Student: The target is a DUF721 domain-containing protein from the Bacteroidota/Chlorobiota group, and the binder is an 83-residue minibinder. Both are numbered from the first residue shown.
Target sequence: MLSGFKSIKEVFENEPKLRGIRSVVKESLAVYDFFIIFPEFKKAVIPQKVEKKRLFLKIENPVWRNELKFKETEIVKKINSHFKTEIIKWIKFIS
Starting binder: QAYRIRIEVTVSEEDGREIYTLRLRLRGRFLSRSEEARLDSKAEFEEVLRSLAELFPPIIVELDGRTYVFERTRDGIRRREVQ
What does the site look like?

Tutor: First, a caution: every structure and every change in binding here is computed by a structure prediction model, not measured. The target offers mostly helices. Val11 and Phe12 lie on one stretch, and Ile21, Val24, Val25, Leu29 and Tyr32 form a largely nonpolar surface on another. Lys17 and Glu27 add charge, and strand residues Gln48 and Lys49 sit at an edge. The starting binder lays strands 2 and 3 and helix 1 against this. Its Leu24 and Leu26 meet the nonpolar surface, its Arg33 pairs with target Glu27, and its Asp40 and Glu44 pair with target Lys17.

Student: Take helix 1 first. What happens with S51N and L52T together?

Tutor: The design ranks far lower, so the starting binder remains the working design. Binder Ser51 had packed on target Val11 and hydrogen-bonded to the backbone of Ile8, while Leu52 packed on Phe12. With both replaced, the model finds no placement it trusts. Thr52 is smaller and more polar than leucine, which may weaken the grip on Phe12, but the two replacements can't be separated.

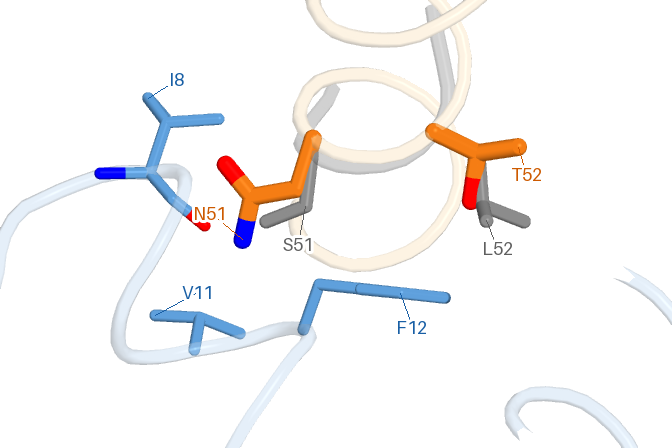
S51N and L52T laid onto the earlier design's pose, with the old side chains gray, the new ones orange, and target Ile8, Val11 and Phe12 blue. These views use one predicted model apiece and draw its polar contacts as dashes; the text goes by what most predictions agree on, which may be fewer bonds.

Student: Now two arginines: R4A in strand 1 and R38F in strand 3?

Tutor: Computed binding goes down sharply, and the working design is unchanged. Arg4 had no lasting contact with the target, and Arg38 only brushed Lys17. The variant's position on the target becomes uncertain, yet contacts this thin don't explain so large a loss.

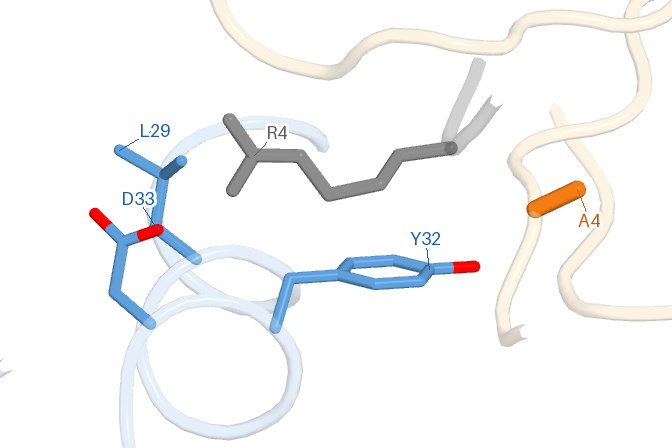
R4A, shown with target Leu29, Tyr32 and Asp33.

Student: Strand 2 next. How do L22A and R27N fare?

Tutor: They are strongly disfavored by the calculation, and neither is kept. Leu22 had a slight contact with target Ile21, and Arg27 a slight one with Tyr32. The new pair leaves the model without a dependable pose. Both new side chains are shorter, so some reach may be lost, though the old contacts were too small to account for the drop.

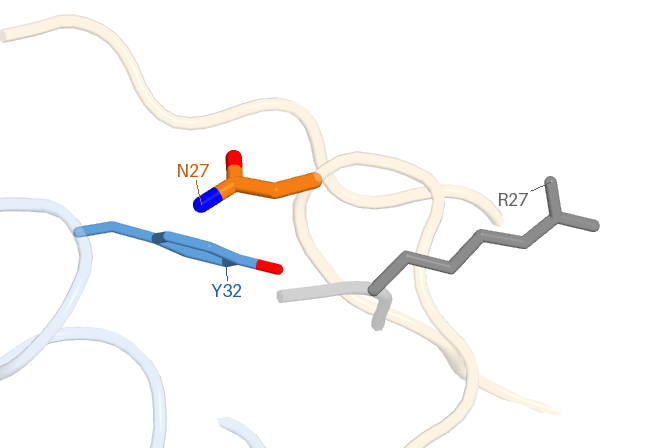
R27N laid onto the earlier design's pose, near target Tyr32.

Student: And I5T in strand 1 with E47D in helix 1?

Tutor: This design also ranks far lower, leaving the working design as it was. Ile5 made no steady contact with the target, whereas Glu47 packed on Val11. Asp47 keeps the charge but is shorter, and Thr5 is more polar than isoleucine. Either could matter, and with no reliable pose the contacts can't say which.

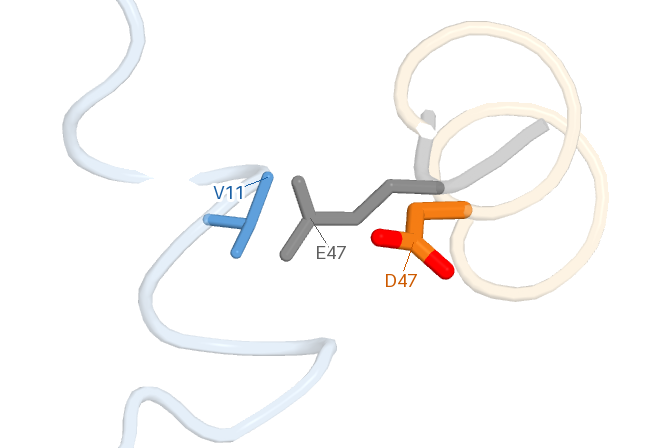
E47D, with target Val11.

Student: What if Leu24, in strand 2, becomes aromatic through L24Y, alongside E54D in helix 1?

Tutor: The calculation disfavors the pair by a wide margin, so both are dropped. Leu24 had packed on target Ile21 and Val25, and Glu54 on Ile8. Tyrosine is bulkier than leucine and carries a hydroxyl, so it may fit poorly among those nonpolar residues. That is only an inference, since E54D came along and the predicted complex is no longer confident.

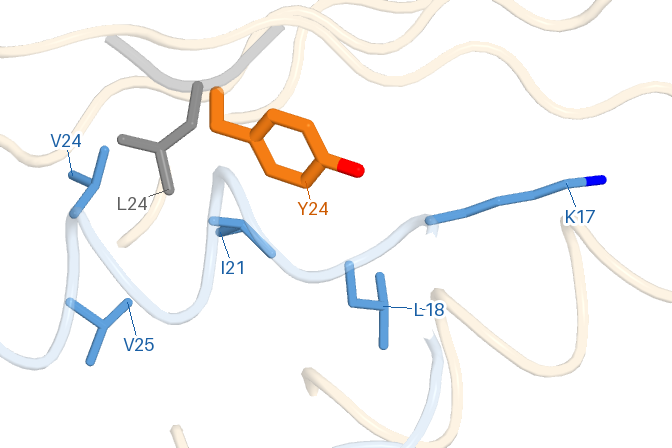
L24Y, with target Lys17, Leu18, Ile21, Val24 and Val25.

Student: Consider L22N and E35R, on neighboring strands 2 and 3.

Tutor: Computed binding falls a long way, and the working design stands. Glu35 had packed on target Gly20, Ile21 and Val24, and Leu22 had lightly touched Ile21. The replacements put a polar side chain and a long, charged one beside mostly nonpolar residues, a plausible reason for the model losing its footing. Neither can be blamed alone.

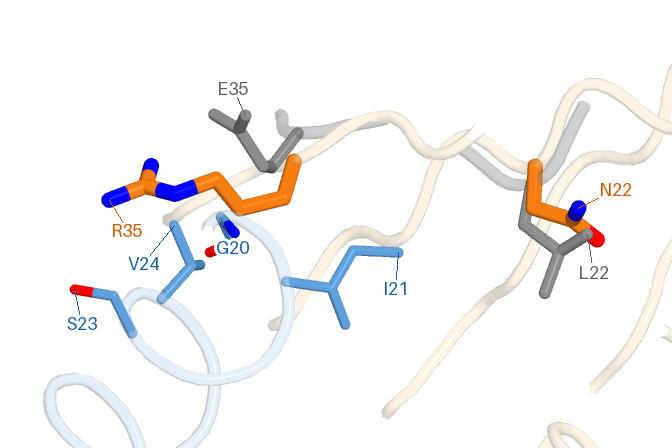
E35R and L22N laid onto the earlier design's pose, with target Gly20, Ile21, Ser23 and Val24.

Student: Position 35 again, this time E35A, together with L31M in the loop between strands 2 and 3?

Tutor: This design ranks higher and becomes the working design, carrying Met31 and Ala35. Ala35 still packs on target Gly20 and Ile21, though it gives up Val24. Met31 now packs on Lys49, where Leu31 had no steady partner. Elsewhere, Leu24 loses Val25 and Leu26 loses Tyr32. One likely benefit is that a charge no longer sits against a nonpolar patch, but the gain belongs to the pair.

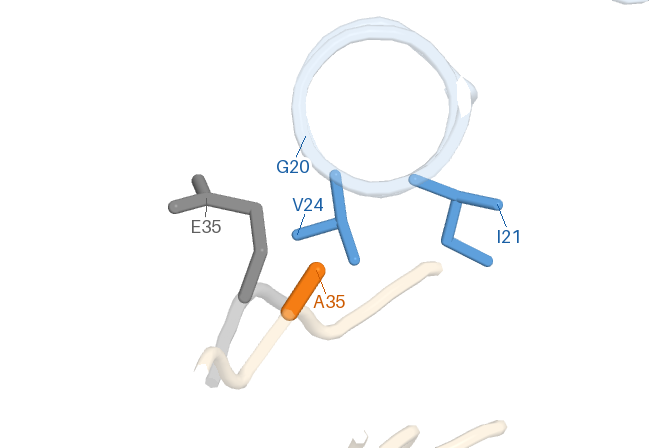
E35A, with target Gly20, Ile21 and Val24.

Student: From there, what do Y3L, near the start of the chain, and S51V, in helix 1, do?

Tutor: The calculation favors them, and both are carried forward. Leu3 packs on the same target residues as Tyr3 did: Ser28, Val31 and Tyr32. Val51 packs on Ile8, whereas Ser51 had packed on Lys9 and Phe12 in the previous working design. The side chain of Arg33 also gains a hydrogen bond to the backbone of target Val50, while Leu55 loses Phe12. Two more nonpolar side chains plausibly suit this surface, but their shares are unknown.

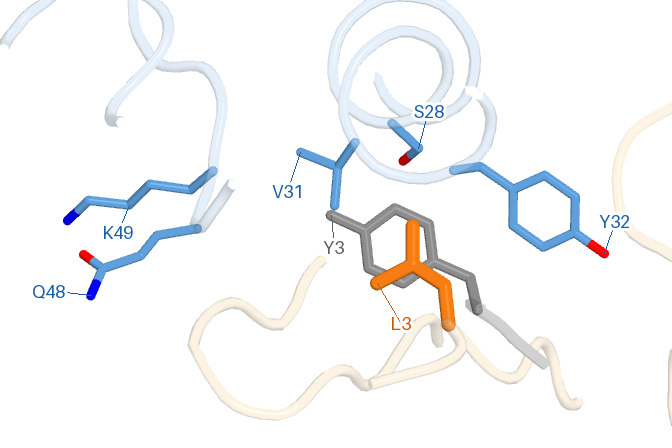
Y3L, with target Ser28, Val31, Tyr32, Gln48 and Lys49.

Student: Strand 3 has S34V and E36Y to consider.

Tutor: Computed binding goes down, so the working design keeps Ser34 and Glu36. Val34 touches target Val24 as lightly as Ser34 did, while position 36 trades a faint contact with Lys17 for one with Ile21. The whole pose shifts: Ala35 regains Val24, but Leu3 swaps Ser28 and Val31 for Leu29. The bulk of Tyr36 may contribute to that shift, though gains and losses are mixed.

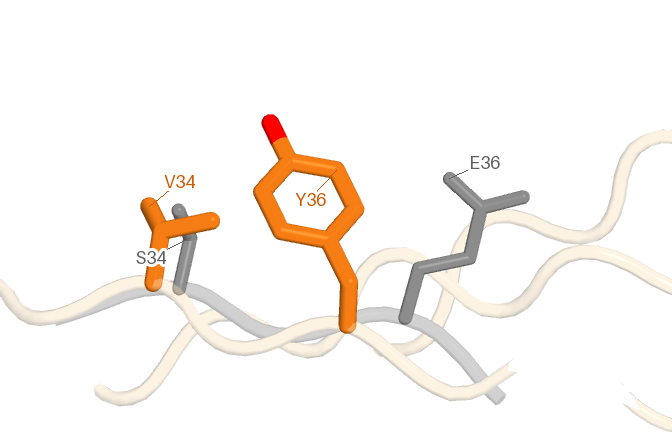
S34V and E36Y, where no target residue lies close enough to be drawn.

Student: Would E36L and A37M, also in strand 3, behave differently?

Tutor: They rank far lower, and the working design stays put. Ala37 had packed on target Ile21, and Glu36 had lightly touched Lys17. The model can't place this variant with confidence. Methionine is much larger than alanine, so crowding near Ile21 is possible, but E36L also removes a negative charge near a lysine.

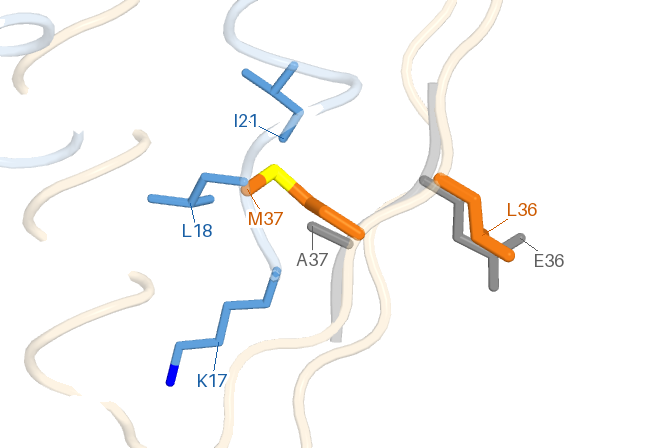
A37M and E36L laid onto the earlier design's pose, with target Lys17, Leu18 and Ile21.

Student: Next, L26V in strand 2, with E54D back in helix 1?

Tutor: Computed binding goes up, so Val26 and Asp54 join the working design. Val26 keeps target Val24 and adds Ser28. Position 54 changes only from grazing Gly4 to grazing Lys6. Ile5 gains Tyr32 and Ala35 regains Val24, while Ala37 loses Ile21 and Arg33 loses its hydrogen bond to Val50. A smaller nonpolar side chain at 26 may let its surroundings settle closer. E54D is evidently tolerable in this setting, which makes L24Y the likelier culprit in their earlier pairing.

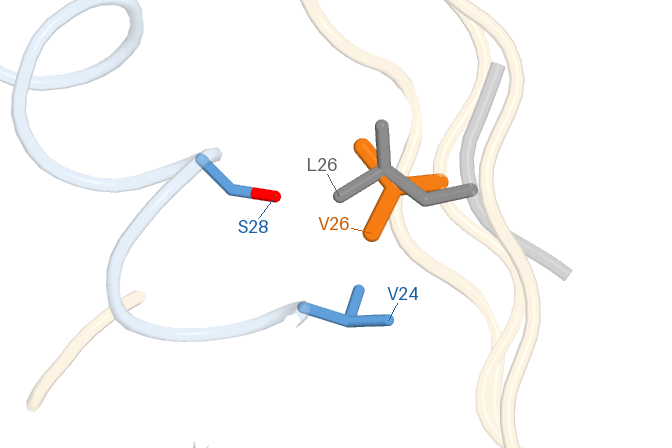
L26V, with target Val24 and Ser28.

Student: What about Q1D at the very start and M31F in the loop?

Tutor: The pair is disfavored, and the working design is retained. Phe31 keeps target Lys49 and adds Ser28 and Val31, yet contacts around it disappear: Leu3 loses Val31, Ile5 loses Tyr32 and Val26 loses Ser28. Asp1 also drops Gln1's faint touches on Val31 and Phe35. The large ring may displace its neighbors, though Q1D could share the blame.

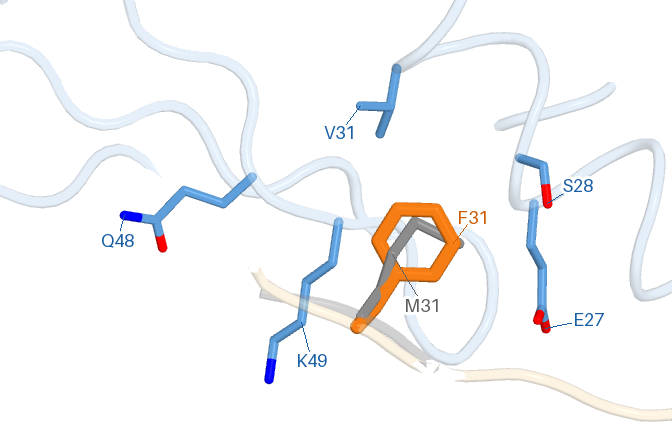
M31F, with target Glu27, Ser28, Val31, Gln48 and Lys49.

Student: E36T and E47D change two acidic side chains. Where does that leave the design?

Tutor: About level with the working design, which therefore stays. Thr36 keeps a faint touch on target Ile21 but loses the one on Lys17, and Asp47 loses a faint touch on Val11. Val26 also loses Ser28. With so little contact at stake at 36 and 47, a small effect is unsurprising.

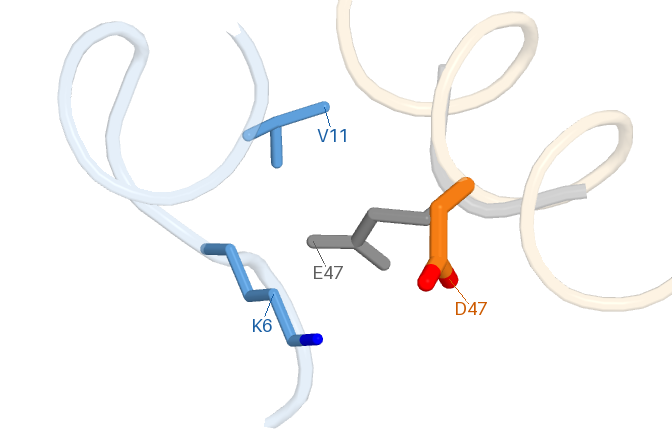
E47D, with target Lys6 and Val11.

Student: F30L in the loop and P57R just after helix 1?

Tutor: This one ranks lower and isn't adopted. The listed contacts don't explain why: Leu30 packs on target Gln48 as Phe30 did, and the backbone at 57 still hydrogen-bonds to Tyr32. Losing an aromatic ring or adding a positive charge could matter, but nothing here decides between them.

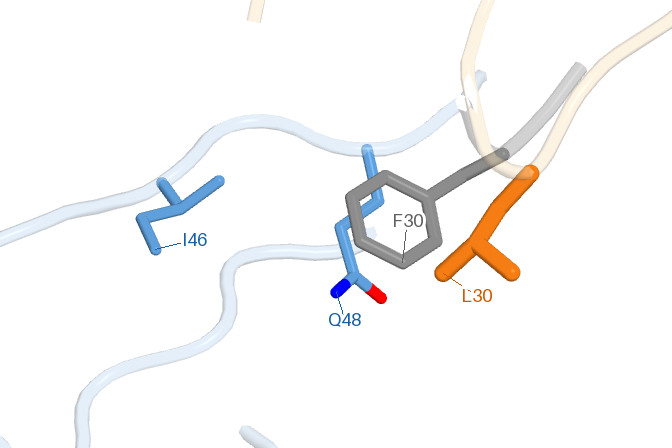
F30L, with target Ile46 and Gln48.

Student: Now Q1Y, with A37L in strand 3?

Tutor: Computed binding drops steeply, and the working design holds. On paper the contacts look richer: Tyr1 packs on target Tyr32, Leu37 on Lys17 and Ile21, and Leu52 on Phe12. But the pose shifts, costing Leu3 its contacts with Ser28 and Val31 and Ile5 its contact with Tyr32. Added bulk may force that rearrangement, and more contacts don't guarantee a better rank.

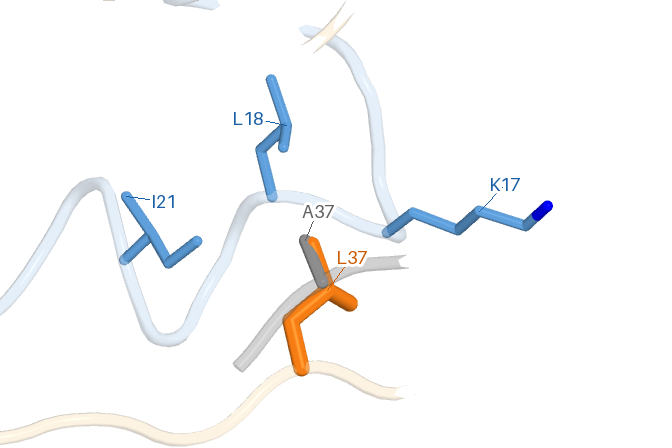
A37L, with target Lys17, Leu18 and Ile21.

Student: R33K keeps the charge in strand 3, and E47D returns with it. Any change?

Tutor: Essentially none, so neither is carried forward. Lys33 still packs on target Val24 and keeps the salt bridge with Glu27, and its side chain adds a hydrogen bond to the backbone of Val50. Asp47 again loses its faint touch on Val11. Either positive side chain can answer Glu27's negative charge, which fits the even result.

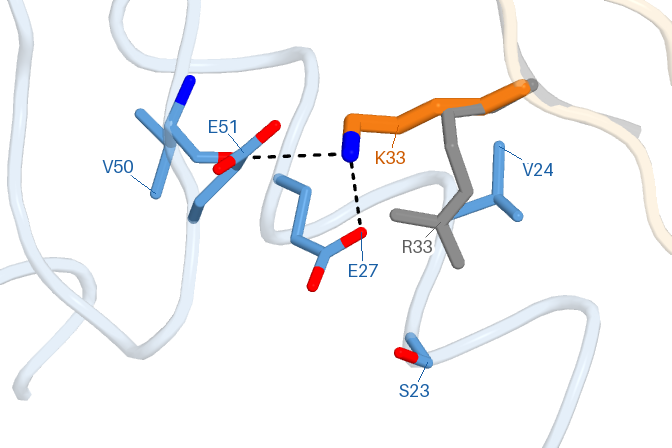
R33K, with target Ser23, Val24, Glu27, Val50 and Glu51.

Student: And L3A near the start, with L55I in helix 1?

Tutor: They are heavily disfavored, and the working design is kept. Ala3 loses all of Leu3's packing on target Ser28, Val31 and Tyr32, whereas Ile55 still packs on Leu29. The pose shifts too, and Ile5 and the backbone of Pro57 both lose Tyr32. Alanine is probably too small to reach, so suspicion falls on position 3, without proof.

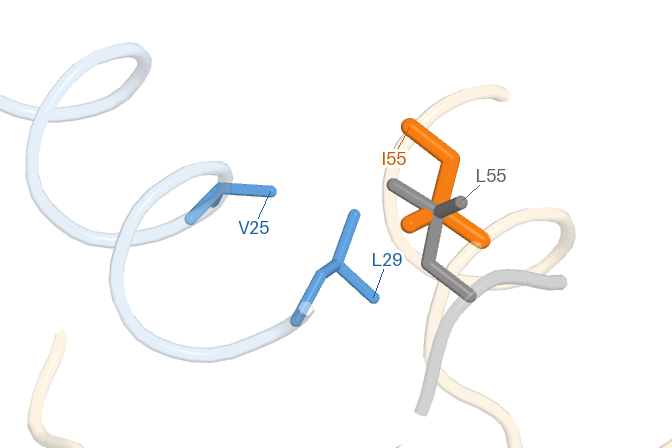
L55I, with target Val25 and Leu29.

Student: So which design finishes on top?

Tutor: The one carrying Y3L, L26V, L31M, E35A, S51V and E54D, which ranks far higher than the start and has a confident predicted interface.
Final binder: QALRIRIEVTVSEEDGREIYTLRLRVRGRFMSRSAEARLDSKAEFEEVLRVLADLFPPIIVELDGRTYVFERTRDGIRRREVQ

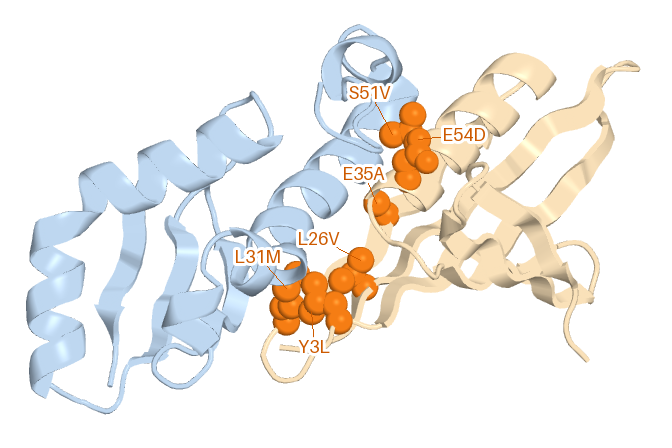
The whole final complex, with the target pale blue, the binder pale orange, and the side chains that differ from the start as orange spheres.

Student: What does this target want from a binder, then?

Tutor: The predictions favor a nonpolar core with charges at chosen points. Leu3, Leu24 and Val26 cover target Ile21, Val24, Ser28, Val31 and Tyr32, while Val48, Val51, Leu55 and Phe56 extend that packing across the helices. Position 3 appears to need leucine's reach rather than alanine's. Positions 35 and 37 seem to suit small side chains: Ala35 is part of a favored pair, and both larger replacements at 37 belong to designs that rank far lower.

Charge pays where it has a partner: Arg or Lys at 33 for target Glu27, and Asp40 and Glu44 for Lys17. The predictions advise against arginine at 35, tyrosine at 24, and extra bulk at 31 or 37, though each was tried only alongside another replacement. Position 47 looks forgiving, since E47D twice sits in designs level with the working one. Whether any of these designs really binds remains unknown.